Researcher: The binder covers a stretch of exposed strands, with a helical region and loops beside it, on the ribosomal silencing factor RsfS from Clostridiaceae.

The target sequence is MINNTMETVKIIIKAIDEKKGLDIRILDINNVSNIADFFIIAHGKSTRQVKAIADEIEKSLKEKAVLLGHKEGYRDGKWILLDYIDVVVHVFTEDERAFYGVERVWKDAKDICLDNF

The starting minibinder is SRKEVLIPFLKYLFRMILRRLEGDEEARKRIEEAFKELIKEMEGVDDEDDMPDVFENLVRALLDAEAEFERENR

Folding the sequences together gives this model.
Amino acid sequence: MINNTMETVKIIIKAIDEKKGLDIRILDINNVSNIADFFIIAHGKSTRQVKAIADEIEKSLKEKAVLLGHKEGYRDGKWILLDYIDVVVHVFTEDERAFYGVERVWKDAKDICLDNF
Amino acid sequence: SRKEVLIPFLKYLFRMILRRLEGDEEARKRIEEAFKELIKEMEGVDDEDDMPDVFENLVRALLDAEAEFERENR
């Protein structure tokens, strides 16, 4: 059982890394919006890998009794959103991440160093 | 298409903002009006190569509207 947002973030990062997710970014968005505390952004090389990353995240958090609030985009696997309320995960294919440049939209958010995890 | 990928995420972002404004009907109404205008702009985009800039502008506009509300209501 997990009791805080940072433990959720740690589990998510480990799950992404386990499935070889790339270029993991952790954004503290509290200075930008109240929609969540953190965004986690990563990509895979294919829709299959993106789905595998999302599946591993869900599996790892379910084992800790952390319930998913909402999932979007899973069928296509180009941009999967996993909403854990205070933490929102975005897993893209590499091409979709490059196309939208989603980090640019959140440029005012504080980038959290992966060394903390 | 890129619109088919993008519009659902914009709608979900909008729902996330509304979730944080529960209990303040005036703020929710203002955000809803802003979102309707932004969706009209998105639906009017002809060139999918413009979608990244349109996406950024739409998200920024929604976040600006939320920030203005936060300043007014603590």

How do they meet?

Modeller: Binder helix 1 crosses the target's W79, L81 and D83 and reaches its loop at I35. Helix 3 runs from the target's F99 past R104, V105 and W106 to S33 and N34. Structures and outcomes here all come from computational prediction, with nothing measured in a lab.

Researcher: Take L6K, E48D and L63N. The binder's L6 rests against target W79 and Y100, E48 grazes F99, and L63 meets W106.

Modeller: Predicted affinity falls, and the complex cannot be placed reliably. Putting polar groups where leucines cover aromatic rings is a likely cause, though the mutations cannot be separated.

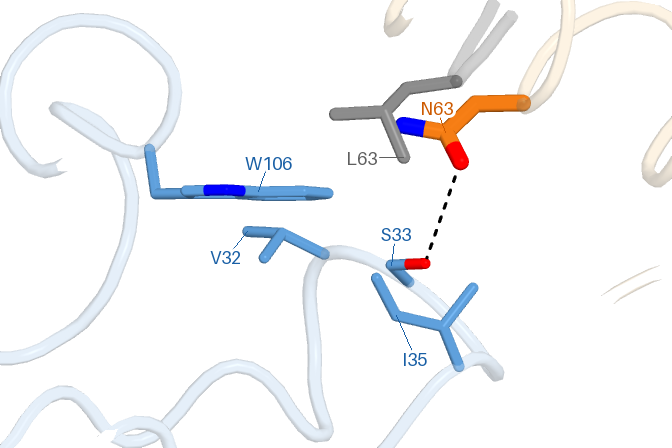
L63N near target V32, S33, I35 and W106, with the old side chain gray, the new one orange and target residues blue. Here and below, any dashes link polar atoms that lie close in one sampled model; the description keeps to bonds found in a majority of the models.

Researcher: What about Y12K with E70L? Y12 lies against target H70 and L81 and hydrogen-bonds to D83, while E70 hydrogen-bonds to N34.

Modeller: Predicted affinity holds steady, so neither is kept. K12 keeps the same neighbours and forms a salt bridge with D83, and L70 leans on N34. Lysine's long chain and charged tip may stand in for tyrosine's ring and hydroxyl.

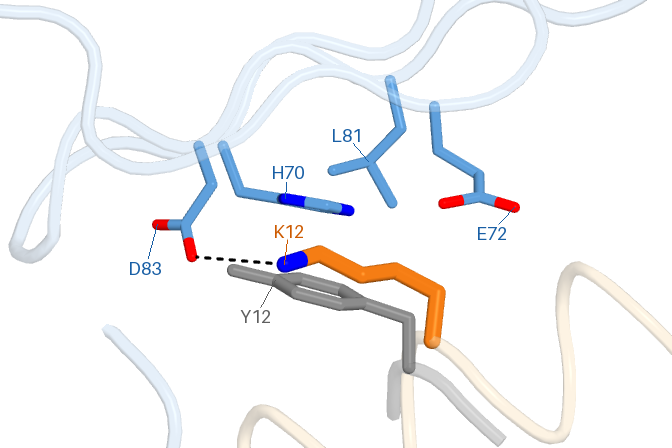
Y12K beside target H70, E72, L81 and D83.

Researcher: And M16K with R20V? Both positions touch the target's I35, and R20 also has hydrogen bonds to the N34 and I35 backbone and a salt bridge to D86.

Modeller: Predicted affinity rises, and this becomes the working design. K16 pairs with D83 and hydrogen-bonds to the backbone of I35 and I85, while V20 keeps only nonpolar contact with N34 and I35. The positive charge seems better placed at 16, where an amine can satisfy both an acid and backbone carbonyls.

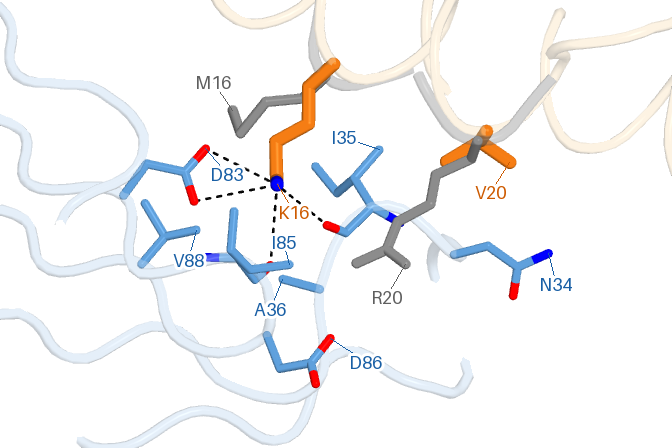
M16K and R20V among target N34, I35, D83, I85 and D86.

Researcher: Next come E56R and E66R. E56 touches target V105 and forms a salt bridge with R104. E66 hydrogen-bonds to S33 and the N34 backbone.

Modeller: The pair lowers predicted affinity. R56 reaches the Y100 backbone but puts a positive charge beside R104, which also loses its salt bridge with the binder's D53. R66 bonds to N34 and leaves S33. Charge repulsion is a plausible contributor.

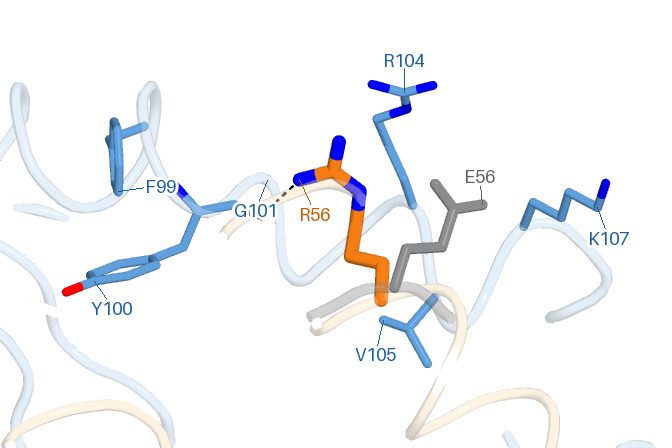
E56R near target Y100, R104 and V105.

Researcher: How do L13F and P52I fare? L13 only brushes the target's I35, and P52 sits against F99.

Modeller: There is no real change in predicted affinity. F13 reaches I35 and W106, and I52 adds Y100, but the binder's V5, M51 and D53 lose contacts. The extra bulk may simply trade some contacts for others.

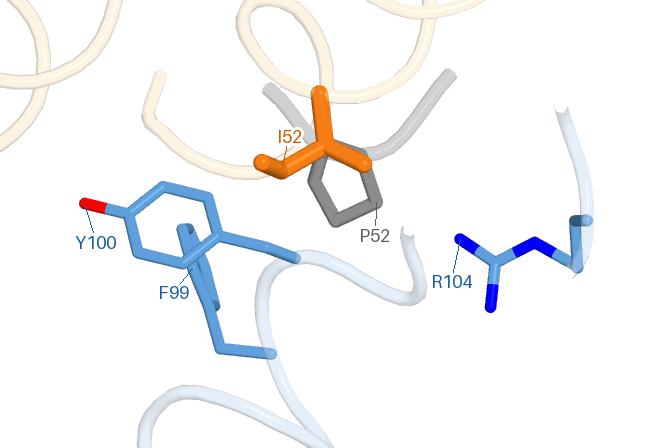
P52I beside target F99, Y100 and R104.

Researcher: Consider V5A and R15K. V5 touches target W79 and Y100, while R15 has no lasting partner on the target.

Modeller: Predicted affinity stays level. Neither new residue makes steady contact, which suggests that the valine contributes little.

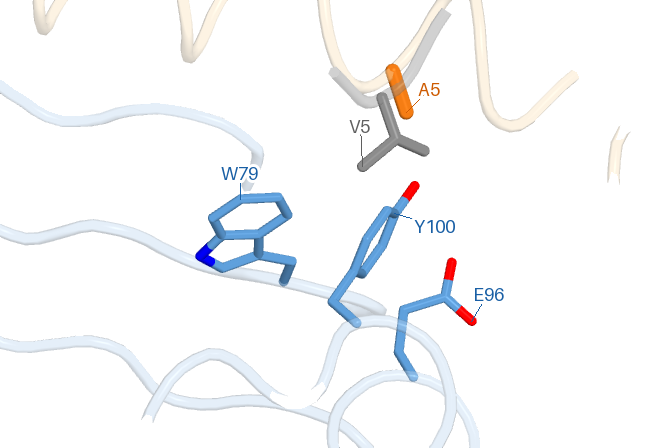
V5A near target W79, E96 and Y100.

Researcher: Then R2M with M51T? R2 forms a salt bridge with target E96 and lies against F99 and Y100. M51 also touches F99.

Modeller: Again predicted affinity is about the same. M2 still covers both rings, while T51 loses touch with the target. The E96 salt bridge looks dispensable, perhaps because water competes for such charge pairs.

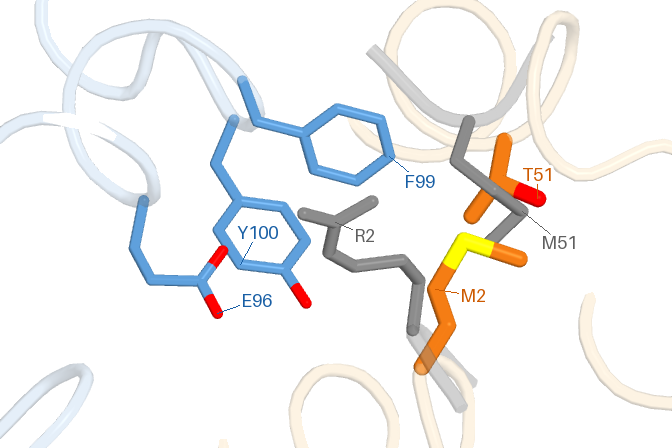
R2M and M51T near target E96, F99 and Y100.

Researcher: What happens with L63T and E66S? L63 meets the target's W106, and E66 bonds to S33 and N34.

Modeller: Predicted affinity drops. T63 still touches W106, but S66 no longer holds the loop. Shortening both side chains probably leaves this end of helix 3 less snug.

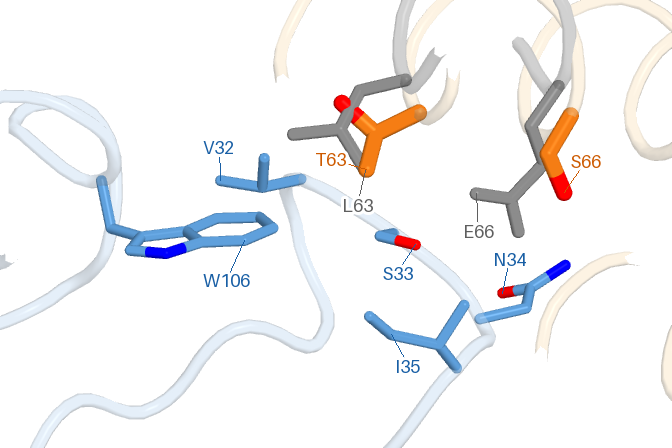
L63T and E66S facing target V32, S33, N34 and W106.

Researcher: Now F9M and L63I. F9 sits over target W79, L81 and H90, and L63 is against W106.

Modeller: This design raises predicted affinity and becomes the working design. M9 keeps W79 and L81 and exchanges H90 for E72. I63 adds V32 and S33 to W106, and the binder's R60 gains a salt bridge with D108. Flexible methionine and branched isoleucine may fit better while staying hydrophobic, but either could be responsible.

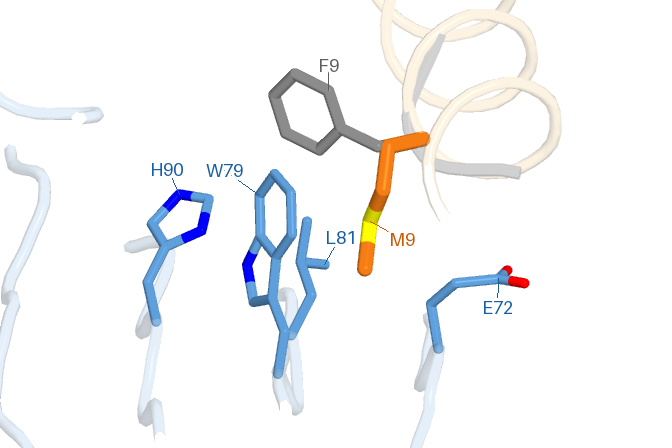
F9M over target E72, W79, L81 and H90.

Researcher: What of I17R, E56V and V59I? I17 scarcely reaches target I35, E56 pairs with R104, and both E56 and V59 touch V105.

Modeller: Predicted affinity falls sharply. V56 and I59 still meet V105, but the salt bridge goes, and R17 only skims S33 and I35. The binder's V20, I63 and E66 each lose contact with that loop, so the arginine may disturb how the helices sit there.

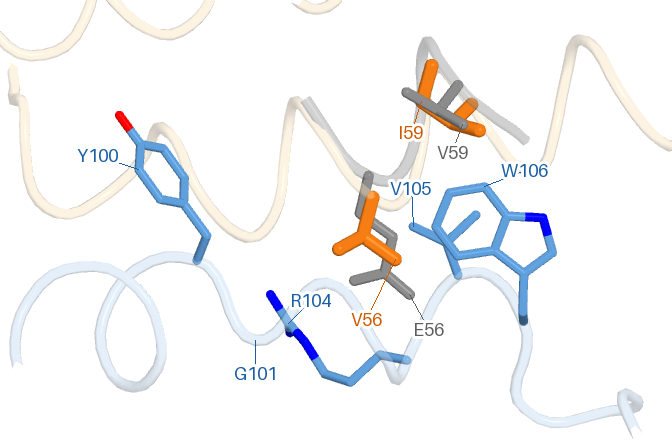
E56V and V59I beside target R104, V105 and W106.

Researcher: And R2I with I17N? R2 contacts target E96, F99 and Y100, and I17 is at the fringe of I35.

Modeller: The fall in predicted affinity is large. I2 retains only F99, and N17 still hardly touches I35. Since R2M tolerates losing E96, suspicion falls on the lost Y100 contact or on I17, which may support the binder's own fold.

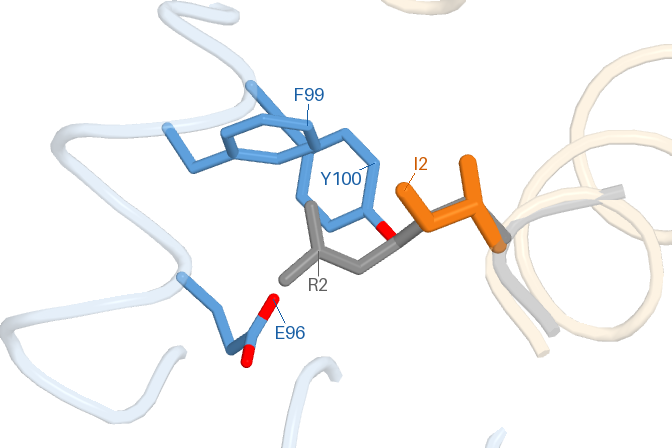
R2I near target E96, F99 and Y100.

Researcher: Take R2F, P8F and Y12H. R2 has those same partners, P8 touches target E72, and Y12 contacts H70, L81 and D83.

Modeller: Predicted affinity drops steeply. The new residues keep nearly all those contacts, including the hydrogen bond to D83. Salt bridges to E96 and, from the binder's R60, to D108 disappear, but the contacts do not explain so large a loss.

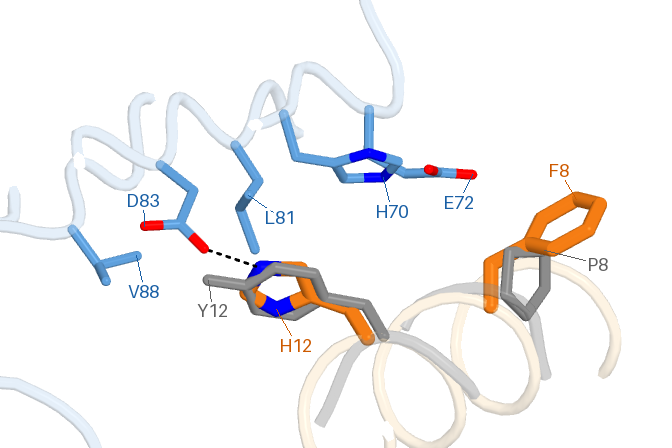
Y12H and P8F beside target H70, E72, L81 and D83.

Researcher: How about Y12I, K16L and V20L? Y12 and K16 both bond to the target's D83, K16 also bonds to loop backbone, and V20 touches N34 and I35.

Modeller: Predicted affinity plunges, and no dependable binding pose emerges. Neither isoleucine nor leucine can hydrogen-bond through its side chain, so D83 would probably be covered without a polar partner.

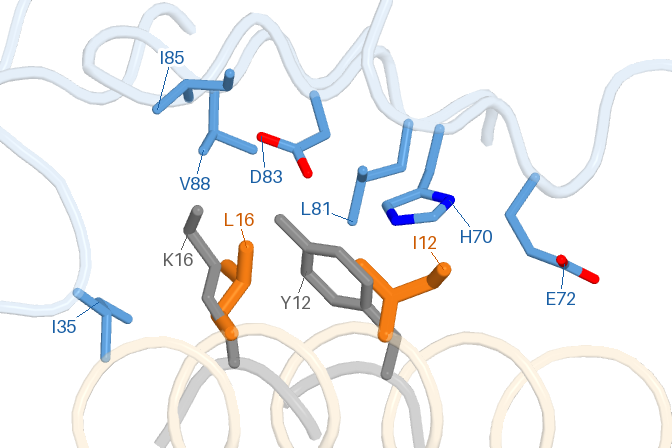
Y12I and K16L near target I35, L81, D83 and I85.

Researcher: Next are M9N and I63L. M9 touches target E72, W79 and L81, while I63 touches V32, S33 and W106.

Modeller: Together they reduce predicted affinity. N9 keeps the same neighbours, but a polar amide likely suits W79 and L81 poorly. The return to leucine at 63 also gives up S33.

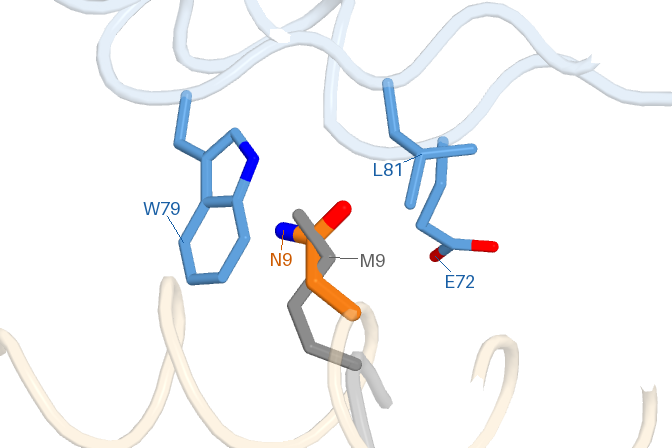
M9N over target E72, W79 and L81.

Researcher: What about K16Y with E66L? K16 links target D83 to the I35 and I85 backbone, and E66 bonds to S33 and N34.

Modeller: Predicted affinity is far lower, and the binder's placement becomes uncertain. Tyrosine lacks lysine's charge and may crowd the site, while leucine cannot replace glutamate's hydrogen bonds.

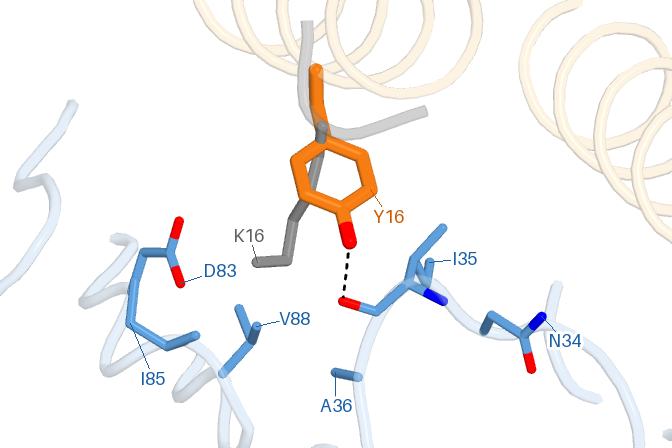
K16Y among target I35, D83, I85 and V88.

Researcher: Consider Y12W, E56Q and A67N. Y12 contacts target H70, L81 and D83, E56 contacts R104 and V105, and A67 has no steady partner.

Modeller: Predicted affinity goes up, making this the working design. W12 keeps the D83 hydrogen bond and extends to V88. Q56 exchanges the R104 salt bridge for hydrogen bonds to the Y100 and G101 backbone, and N67 bonds to the V32 backbone. A broader ring and amides that satisfy exposed backbone could all help, though none is tested alone.

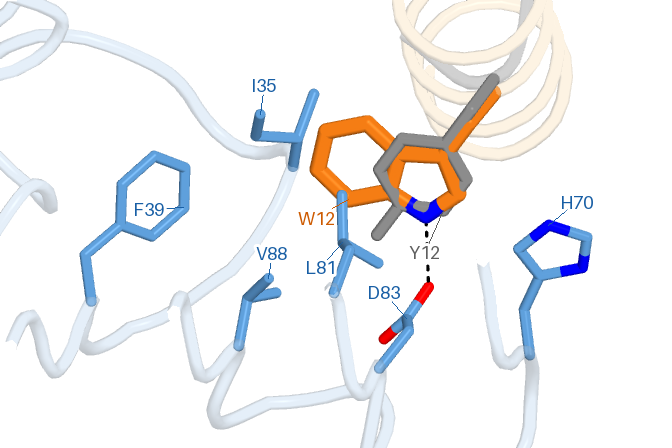
Y12W beside target H70, L81, D83 and V88.

Researcher: And R2N, V20N and E66H? R2 meets target E96, F99 and Y100, V20 touches N34 and I35, and E66 bonds to S33 and N34.

Modeller: Predicted affinity hardly moves, so the working design stands. N2 keeps both rings and hydrogen-bonds to Y100, N20 bonds to N34, and H66 only grazes the loop. E66 is therefore replaceable here, perhaps because the new bonds compensate.

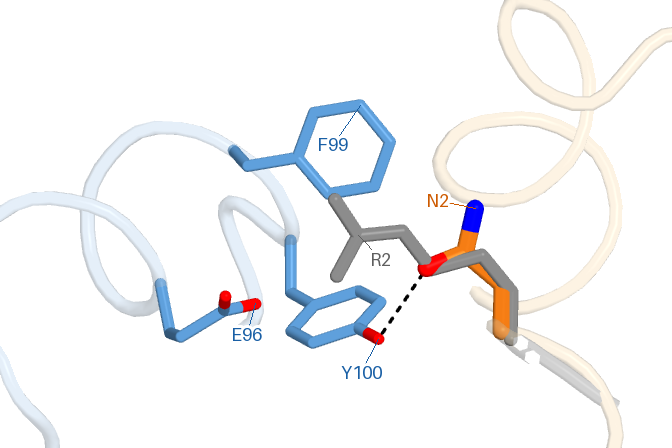
R2N near target E96, F99 and Y100.

Researcher: What do L13V and K16Y do? L13 now rests on the target's I35, and K16 holds D83 and the loop backbone.

Modeller: They bring a large fall in predicted affinity, with no trustworthy pose. K16Y fails with a different partner this time, which points toward the tyrosine without isolating it.

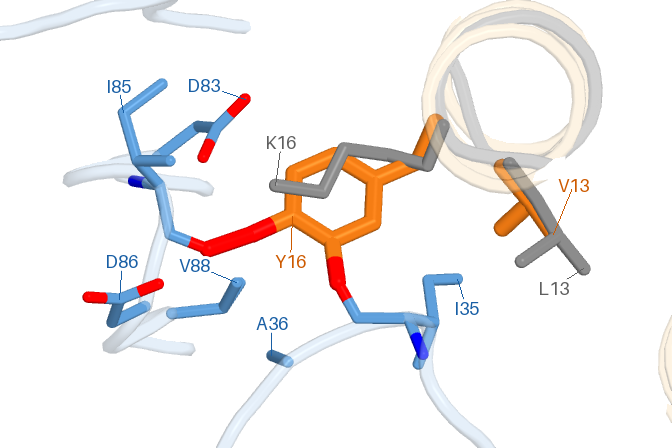
K16Y and L13V near target I35, D83, I85 and V88.

Researcher: Which design is best overall?

Modeller: The one carrying F9M, Y12W, M16K, R20V, E56Q, L63I and A67N. Its predicted affinity is far above the starting design's, and its interface is modelled with confidence.

Its sequence is SRKEVLIPMLKWLFRKILRVLEGDEEARKRIEEAFKELIKEMEGVDDEDDMPDVFQNLVRALIDAENEFERENR

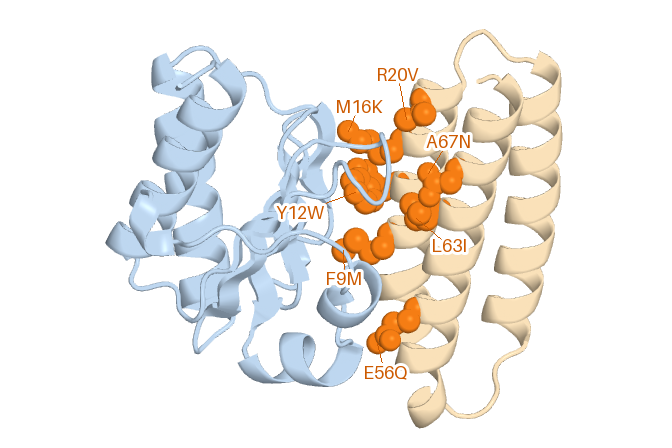
The whole final complex, with the target pale blue, the binder pale orange and side chains that differ from the start as orange spheres.

Researcher: What does this target want from a binder?

Modeller: On helix 1, the predictions favor lysine at 16, serving target D83 and the nearby backbone, and a large hydrogen-bond donor such as tryptophan at 12, spanning H70, L81 and V88. They favor hydrophobic side chains at 6 and 9 over W79, Y100 and L81. On helix 3, they favor isoleucine at 63 against V32 and W106, with amides at 56 and 67 for exposed backbone.

Binder positions 2, 5, 20 and 66 allow some variation. Because the mutations come in groups, the warnings are tentative: avoid tyrosine at 16, stripping D83 of polar partners, positive charge beside R104, and polar replacements at 6, 9, 17 or 63.